# Antibody substitutions at a helical face of GTP cyclohydrolase

The target is GTP cyclohydrolase, possibly a single domain of it: MSMFVVISTYKKSLDEIDKKREEHLAYVKNFILSGKFLAVGRKNPVNGAVIIAHNVTKNELEKIFRNDPYYLNGLAEYSITEFNPASFAKGIKETLKNLEK

The starting design is an antibody Fv: VH: EVQLVESGGGLVQPGGSLRLSCAASEFTLSKYPMSWVRQAPGKGLEWVSVILTPRTLVYADSVKGRFTISRDNSKNTLYLQMNSLRAEDTGVYYCARIDDMTMRYWGQGTLVTVSS VL: DIQMTQSPSSLSASVGDRVTITCQASQDIKKFLNWYQQKPGKAPKLLIFDASNLQTGVPSRFSASGSGTDFTFTISSLQPEDIATYYCHQDYGYPHTFGQGTRLEIK

This is the structural model for those sequences.
Amino acid sequence: MSMFVVISTYKKSLDEIDKKREEHLAYVKNFILSGKFLAVGRKNPVNGAVIIAHNVTKNELEKIFRNDPYYLNGLAEYSITEFNPASFAKGIKETLKNLEK
Amino acid sequence: EVQLVESGGGLVQPGGSLRLSCAASEFTLSKYPMSWVRQAPGKGLEWVSVILTPRTLVYADSVKGRFTISRDNSKNTLYLQMNSLRAEDTGVYYCARIDDMTMRYWGQGTLVTVSS
Amino acid sequence: DIQMTQSPSSLSASVGDRVTITCQASQDIKKFLNWYQQKPGKAPKLLIFDASNLQTGVPSRFSASGSGTDFTFTISSLQPEDIATYYCHQDYGYPHTFGQGTRLEIK
Repeated sequence: MSMFVVISTYKKSLDEIDKKREEHLAYVKNFILSGKFLAVGRKNPVNGAVIIAHNVTKNELEKIFRNDPYYLNGLAEYSITEFNPASFAKGIKETLKNLEK
Repeated sequence: EVQLVESGGGLVQPGGSLRLSCAASEFTLSKYPMSWVRQAPGKGLEWVSVILTPRTLVYADSVKGRFTISRDNSKNTLYLQMNSLRAEDTGVYYCARIDDMTMRYWGQGTLVTVSS
Repeated sequence: DIQMTQSPSSLSASVGDRVTITCQASQDIKKFLNWYQQKPGKAPKLLIFDASNLQTGVPSRFSASGSGTDFTFTISSLQPEDIATYYCHQDYGYPHTFGQGTRLEIK
């Protein structure tokens, strides 16, 4: 069972990023609703974002980010780290299984 | 059992307009990215457009400004509005559903002929 | 734009033969390459996705490999129903592009 940490790095100013924010959020919402993205949030300090993903192949995940409005407009780049969880907090494994449905 | 049925093709003069429809059945169209791909007679496949979300639409350079991809969720139908048509737009137009970021299911196509 | 070049443009082979079609990308596209089959008068059908993965329901005589710029598609033992034009397709970058196609005929 693979999970992923995705690190987004902004390539432009926040003013330029925010011009595409509504498009980006609408795009990302699809993967939150499907359970593929477990958490999405901006870094602190804000120079990018972090995404926790599961129930995807690495190749699919790369395609997802290459179609993100931020990527399409040259506003962000992404790095993907795959890992195999060795342990889960109580109840988390069941939650992940239900989200795959 | 995924089904996609294109319609709205026909003969049109250069400079004219057509709207293609792609009716989806056995699935909810709004849950998937959708593409249009065309094929000139006797030629290869050419990607035309994709709708990733209602707010994120991508077009081939050859159709930008002339074609508009859209969908109507209440009719479970994808559209391609084609304006300022040219002879080189002649071909069979297919719609395709994208699953896991790949075009996996295709309709049977509708023929568009642009001729004087 | 990413150009996709297929070889050969056409091919004749006998039933039972091993058939190989190649596709070359004008830049590194990693494994973002798909193979489609199109029979005359029909819509394209996905056979292989992400360079090497067989689509559900596709016979195992079809296979493919490659990454980067060089990709290979193979039919291990040609069957009469495999008469078609075969297209490679990249979805690494927009515009998504197809190879020019390889027309496969039975001798």

All structures and binding outcomes here are computed predictions, and none has been measured. H: and L: mark the antibody's heavy and light chains, unprefixed residues belong to the target, and numbering runs sequentially along each chain.

The Fv sits across a mostly helical surface. CDR-H2 lies against E23, Y27, N67 and P69. In CDR-H3, H:M101 nestles among F31, K63, I64 and N67, while H:D100 pairs with K36 but also sits close to the like-charged E60. K63 forms salt bridges with L:D50 and L:D91 and a hydrogen bond with H:T102. Alongside, L:F32 covers N59, E62, K63 and R66, L:Y92 holds R66, and L:Y94 meets N67 and L72.

## 1. H:V58→M/H:M101→L

This variant ranks lower than the start. Leucine keeps K63, I64 and N67 and adds a backbone hydrogen bond to K63, but loses F31, perhaps lacking methionine's reach. H:M58 only grazes L72, as valine did. CDR-H2 also trades contacts with Y27, N67 and P69 for hydrogen bonds to E23.

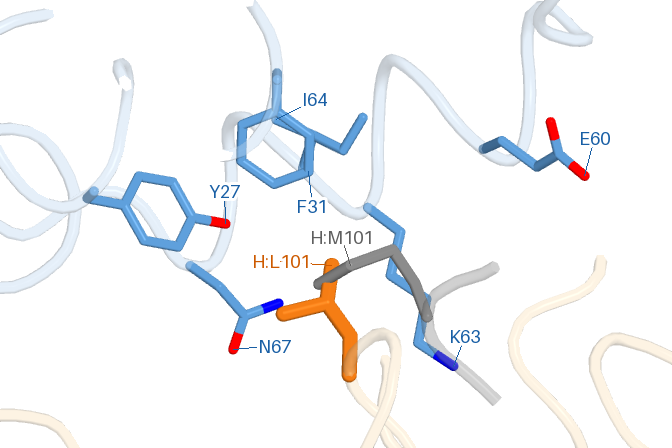
H:M101→L beside F31, K63, I64 and N67, with the old side chain gray, the new one orange and target residues blue. Dashes in these pictures mark polar contacts in a single prediction; the discussion ignores those that don't recur across predictions.

## 2. H:R55→N/H:D100→G

The pair is predicted to impair binding. Both side chains shrink: H:N55 scarcely reaches E23, and H:G100 gives up the K36 salt bridge and most contact with E60. H:T53 leaves Y27 to hydrogen-bond with N30, and H:P54 meets A26, but these gains apparently do not cover the losses.

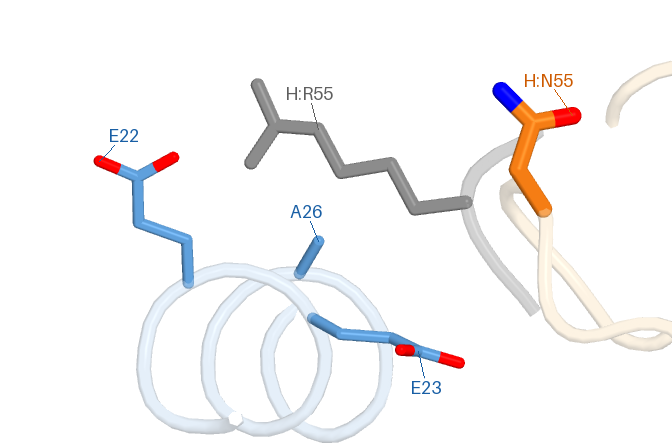
H:R55→N near E22, E23 and A26.

## 3. H:L52→Y/L:D50→E

The variant ranks far lower and has no reliable pose. Previously, H:L52 lay against N67, and L:D50 engaged N59 and K63. Either larger replacement could crowd the interface, but there are no dependable contacts to test that idea.

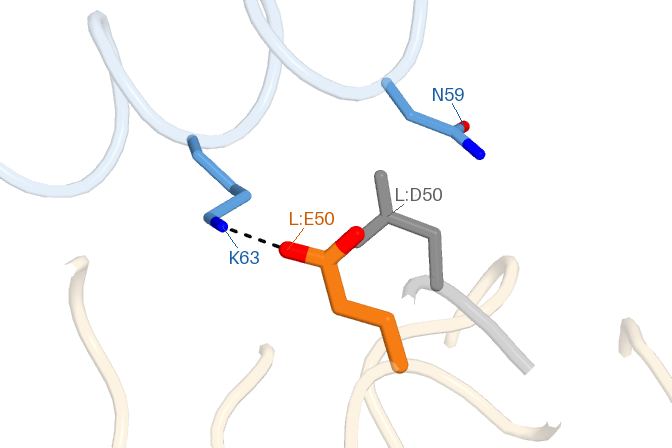
L:D50→E with N59 and K63.

## 4. H:D100→H/L:F32→N

Predicted affinity is about unchanged. Histidine replaces the K36 salt bridge with hydrogen bonds to K36 and E60, removing the like-charge pairing. L:N32 exchanges phenylalanine's broad packing for a hydrogen bond to R66. A gain and a loss may cancel, or both substitutions may be nearly neutral.

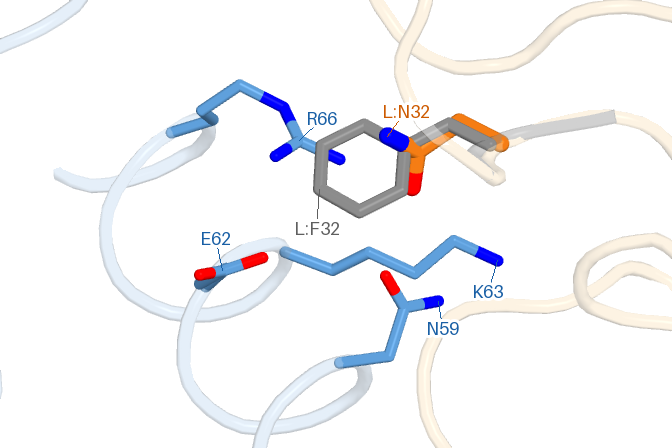
L:F32→N among N59, E62, K63 and R66.

## 5. H:P33→F/H:D100→N

This combination is predicted to bind better and becomes the best design so far. Proline made no steady contact, whereas H:F33 lies against Y27 and F31, a natural aromatic match. Asparagine hydrogen-bonds to K36 and stays against E60 without bringing a negative charge. H:T53 also picks up A26. Both substitutions are carried forward, and either could contribute.

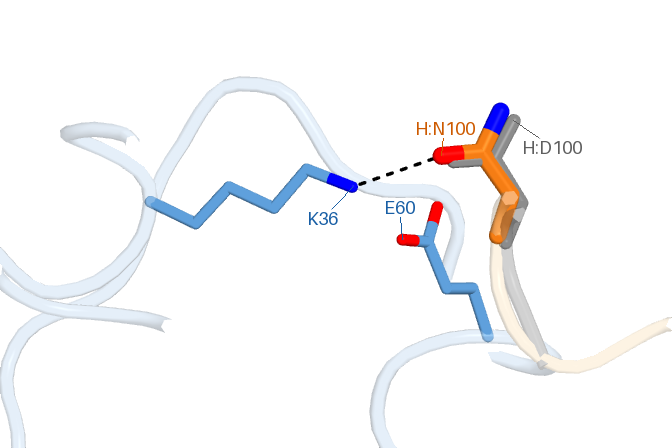
H:D100→N with K36 and E60.

## 6. H:T28→I/L:G93→A

The ranking hardly moves from that of variant 5. H:28 makes no steady target contact with either side chain, and the methyl added at L:93 merely brushes R66. Both positions appear peripheral.

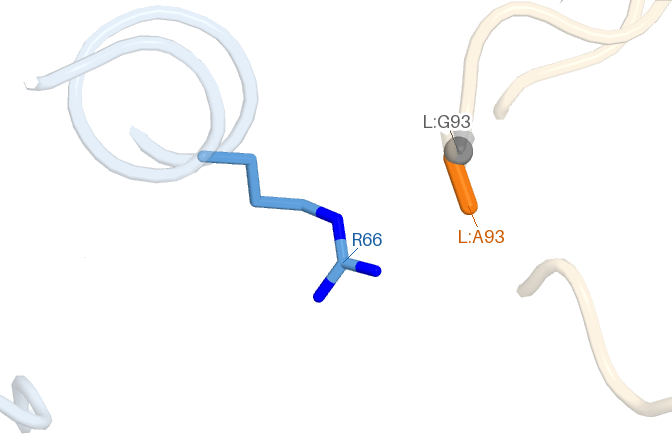
L:G93→A next to R66.

## 7. L:K31→R/L:N34→R

The calculation disfavors these two arginines. L:31 remains in only glancing contact with N59. At L:34, a neutral residue that skirted K63 becomes a positive charge close to it, so repulsion is the likely cost.

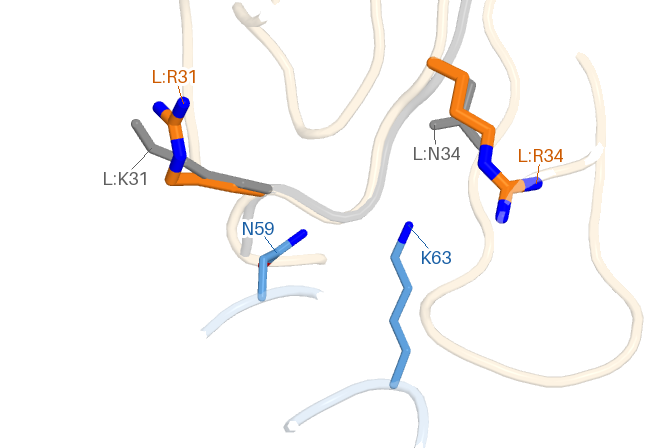
L:K31→R and L:N34→R near N59 and K63.

## 8. L:F32→V/L:Y92→H

Binding is predicted to stay much the same. Valine retains only K63 from the patch phenylalanine covered. Histidine preserves tyrosine's packing and backbone hydrogen bond with R66 and adds a side-chain bond, while H:M101 gains a backbone bond to K63. These may offset the lost packing.

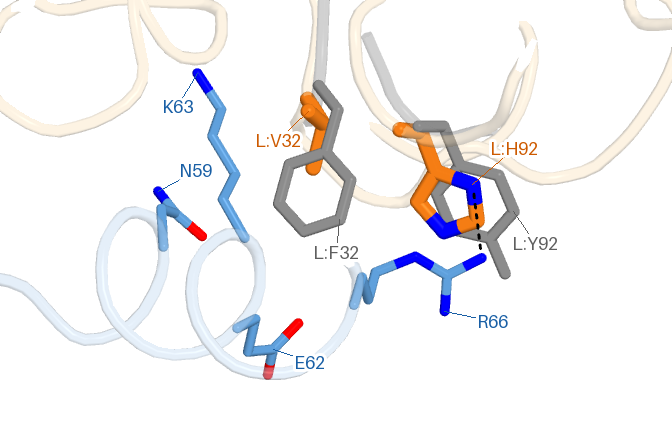
L:F32→V and L:Y92→H with N59, E62, K63 and R66.

## 9. L:F32→N/L:D91→W

Predicted affinity is far lower. Tryptophan rests against N67 and abandons aspartate's salt bridge to K63. L:N32 touches K63 and hydrogen-bonds to R66, while L:K30 loses a salt bridge to E62. Since L:F32→N was tolerated in variant 4, albeit in a different background, suspicion falls mainly on L:91.

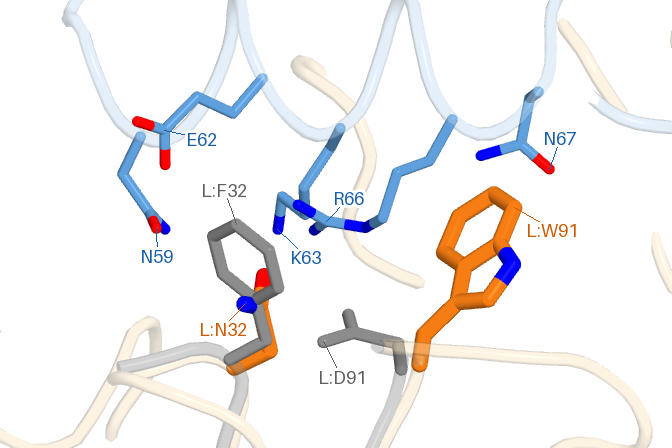
L:F32→N and L:D91→W among N59, E62, K63, R66 and N67.

## 10. H:F33→Q/H:T102→N

This variant ranks lower than the best design so far. H:N102 preserves threonine's hydrogen bond to K63, but glutamine barely reaches Y27 and F31, and H:T53 slips off A26. The lost aromatic packing is the more plausible cause.

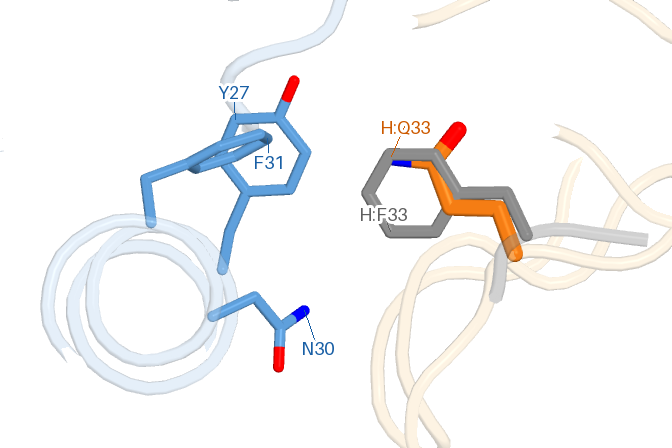
H:F33→Q facing Y27, N30 and F31.

## 11. H:N100→E/L:K31→S

The calculation sees little difference. Glutamate stays against E60, reintroduces a like charge there and loses the K36 hydrogen bond; L:S31 grazes N59 as lysine did. The contacts do not explain why no penalty appears, which cautions against crediting variant 5 to charge removal.

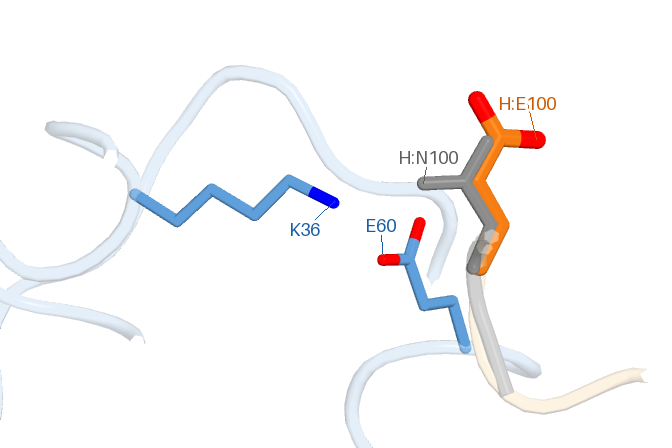
H:N100→E with K36 and E60.

## 12. H:F33→L/L:K30→V

The variant is predicted to bind worse. Leucine is hydrophobic, yet it loses Y27 and F31 and only brushes N30, suggesting that the ring's size and shape matter. Valine at L:30 also removes the E62 salt bridge, so the cost may be shared.

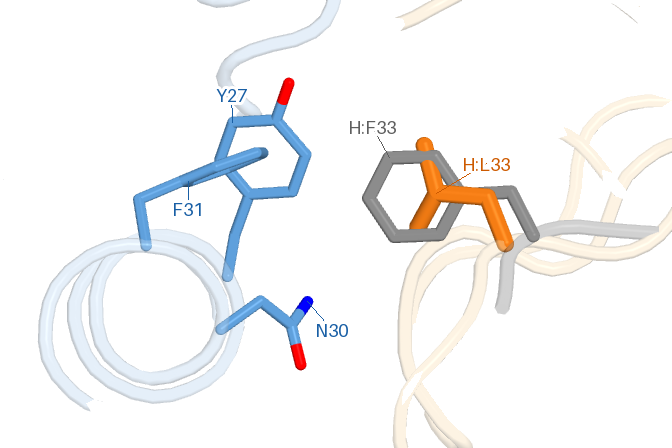
H:F33→L facing Y27, N30 and F31.

## 13. L:D50→G/L:Y92→E

Predicted affinity is lower. L:E92 keeps tyrosine's contacts with R66 and adds a salt bridge, but glycine forfeits L:D50's bridge to K63 and most contact with N59. L:K30 also loses E62 and sits near the like-charged R66. One new ion pair apparently cannot repay these changes.

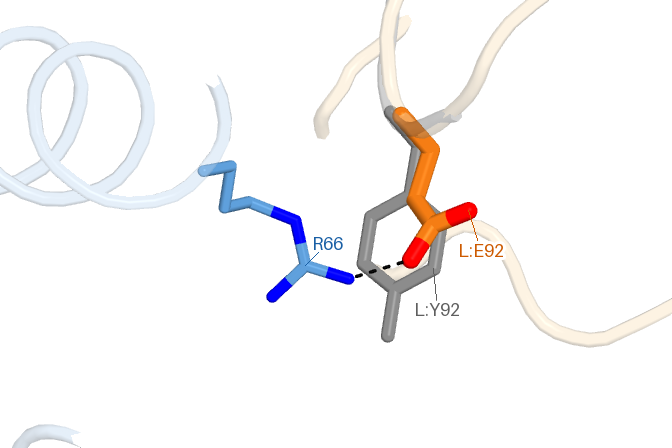
L:Y92→E beside R66.

## 14. L:D91→V/L:Y94→R

The calculation strongly disfavors this pair and cannot place the Fv with confidence. The substitutions remove an acidic partner of K63 and the tyrosine that engaged N67 and L72. The outcome echoes variant 9, which also lacked L:D91, although the arginine could be harmful too.

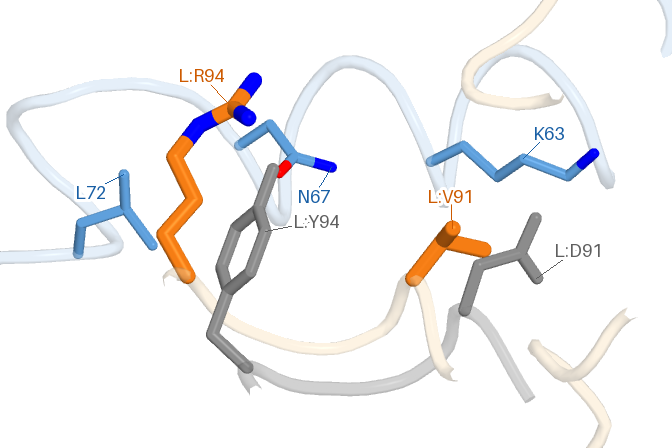
L:D91→V and L:Y94→R with K63, N67 and L72.

## 15. H:T102→I/L:N34→F

This variant ranks about level with the best design so far. Isoleucine loses the hydrogen bond to K63, which therefore seems dispensable. L:F34 only skims K63, as asparagine did; its tolerance suggests that charge, more than bulk, was the trouble in variant 7.

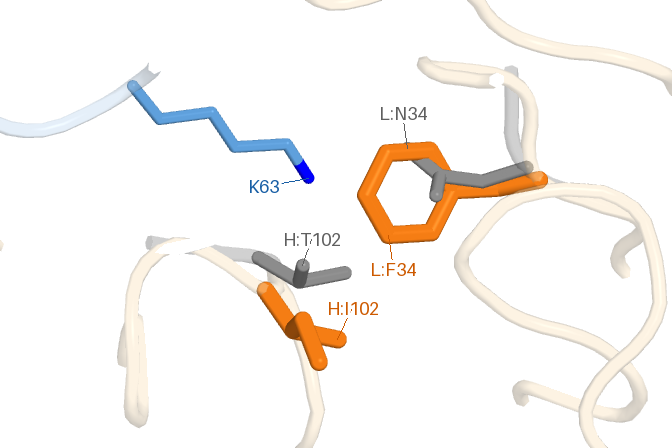
H:T102→I and L:N34→F around K63.

## 16. H:F33→S/L:F32→R

Binding is predicted to be far worse, and no trustworthy pose emerges. Serine is probably too small to span Y27 and F31, while arginine would bring positive charge to a position bordering K63 and R66. Neither explanation can be checked against contacts.

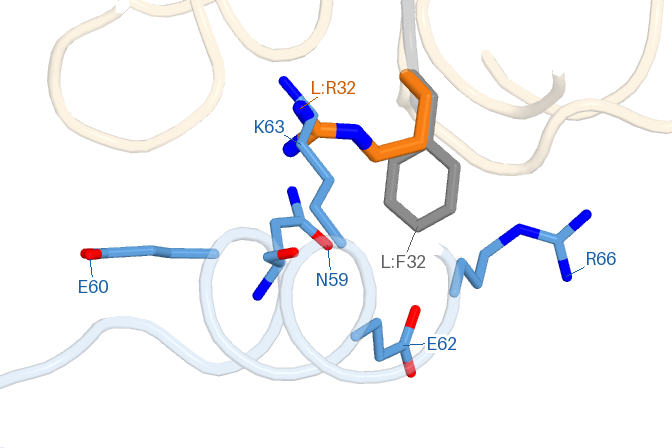
L:F32→R laid onto the earlier design's pose, with N59, E60, E62, K63 and R66.

## 17. L:F32→L/L:Q55→N

The pair is predicted to improve binding, and both substitutions join H:F33 and H:N100 in the best design so far. Leucine retains N59, E62 and K63 but releases R66, which gains a side-chain hydrogen bond from L:Y92. H:M101 adds a backbone bond to K63. L:55 makes no steady contact before or after, so a better fit at L:32 is the likelier explanation, though it is not isolated.

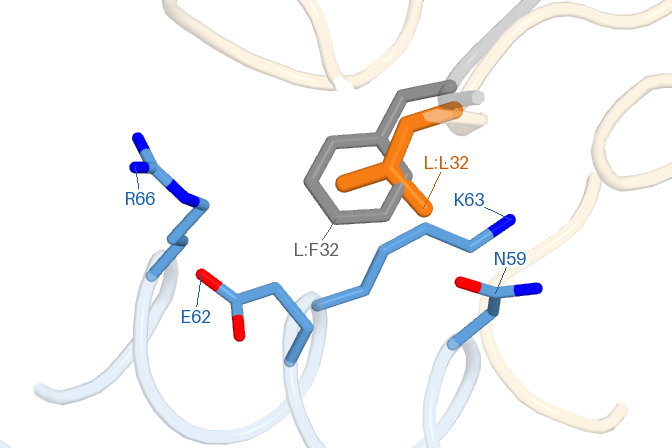
L:F32→L among N59, E62, K63 and R66.

## 18. H:F33→L/L:L32→Y

This variant ranks far lower than variant 17. H:L33 again loses Y27 and F31. L:Y32 keeps N59 and K63 and hydrogen-bonds to E62, but L:K30 loses its salt bridge there and L:D50 no longer rests on N59. The drop is larger than in variant 12, so tyrosine may add a cost by disturbing its neighbours.

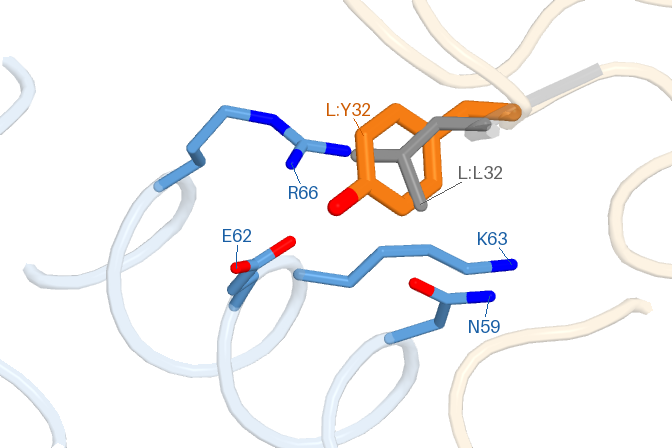
L:L32→Y among N59, E62, K63 and R66.

## The final design

Variant 17 is the overall best. It carries H:P33→F/H:D100→N/L:F32→L/L:Q55→N, ranks far higher than the start and has a confidently predicted interface.

Its sequences are: VH: EVQLVESGGGLVQPGGSLRLSCAASEFTLSKYFMSWVRQAPGKGLEWVSVILTPRTLVYADSVKGRFTISRDNSKNTLYLQMNSLRAEDTGVYYCARIDNMTMRYWGQGTLVTVSS VL: DIQMTQSPSSLSASVGDRVTITCQASQDIKKLLNWYQQKPGKAPKLLIFDASNLNTGVPSRFSASGSGTDFTFTISSLQPEDIATYYCHQDYGYPHTFGQGTRLEIK

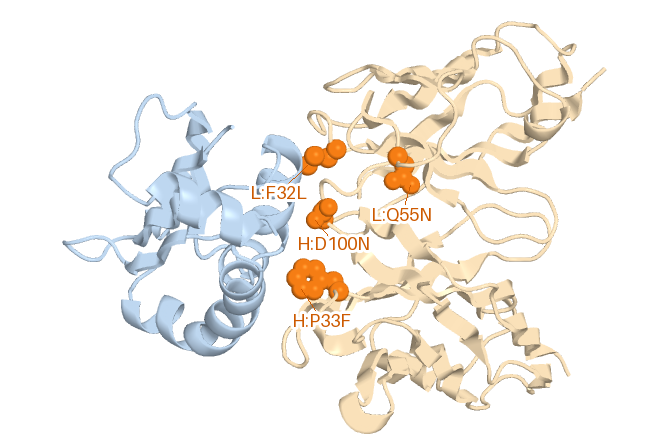
The final complex, with the target pale blue, the binder pale orange and side chains that differ from the start as orange spheres.

## What this target wants

The predictions favor an aromatic ring at H:33 against Y27 and F31, with methionine at H:101 reaching between F31 and I64. They also favor aspartates at L:50 and L:91 around K63: every variant replacing either ranks lower. At L:32, the best design uses a medium-sized hydrophobe across N59, E62 and K63. It also retains lysine at L:30 for E62, and tyrosines at L:92 for R66 and L:94 for N67 and L72.

H:100 is more forgiving, with asparagine in the best design and histidine and glutamate tolerated. H:28, L:93 and H:102 also show some latitude.

The calculation argues against positive charge near K63, smaller side chains at H:33, and new polar contacts gained at the expense of established salt bridges. Because the substitutions all came in pairs, these preferences are inferences, firmest where the same pattern recurs.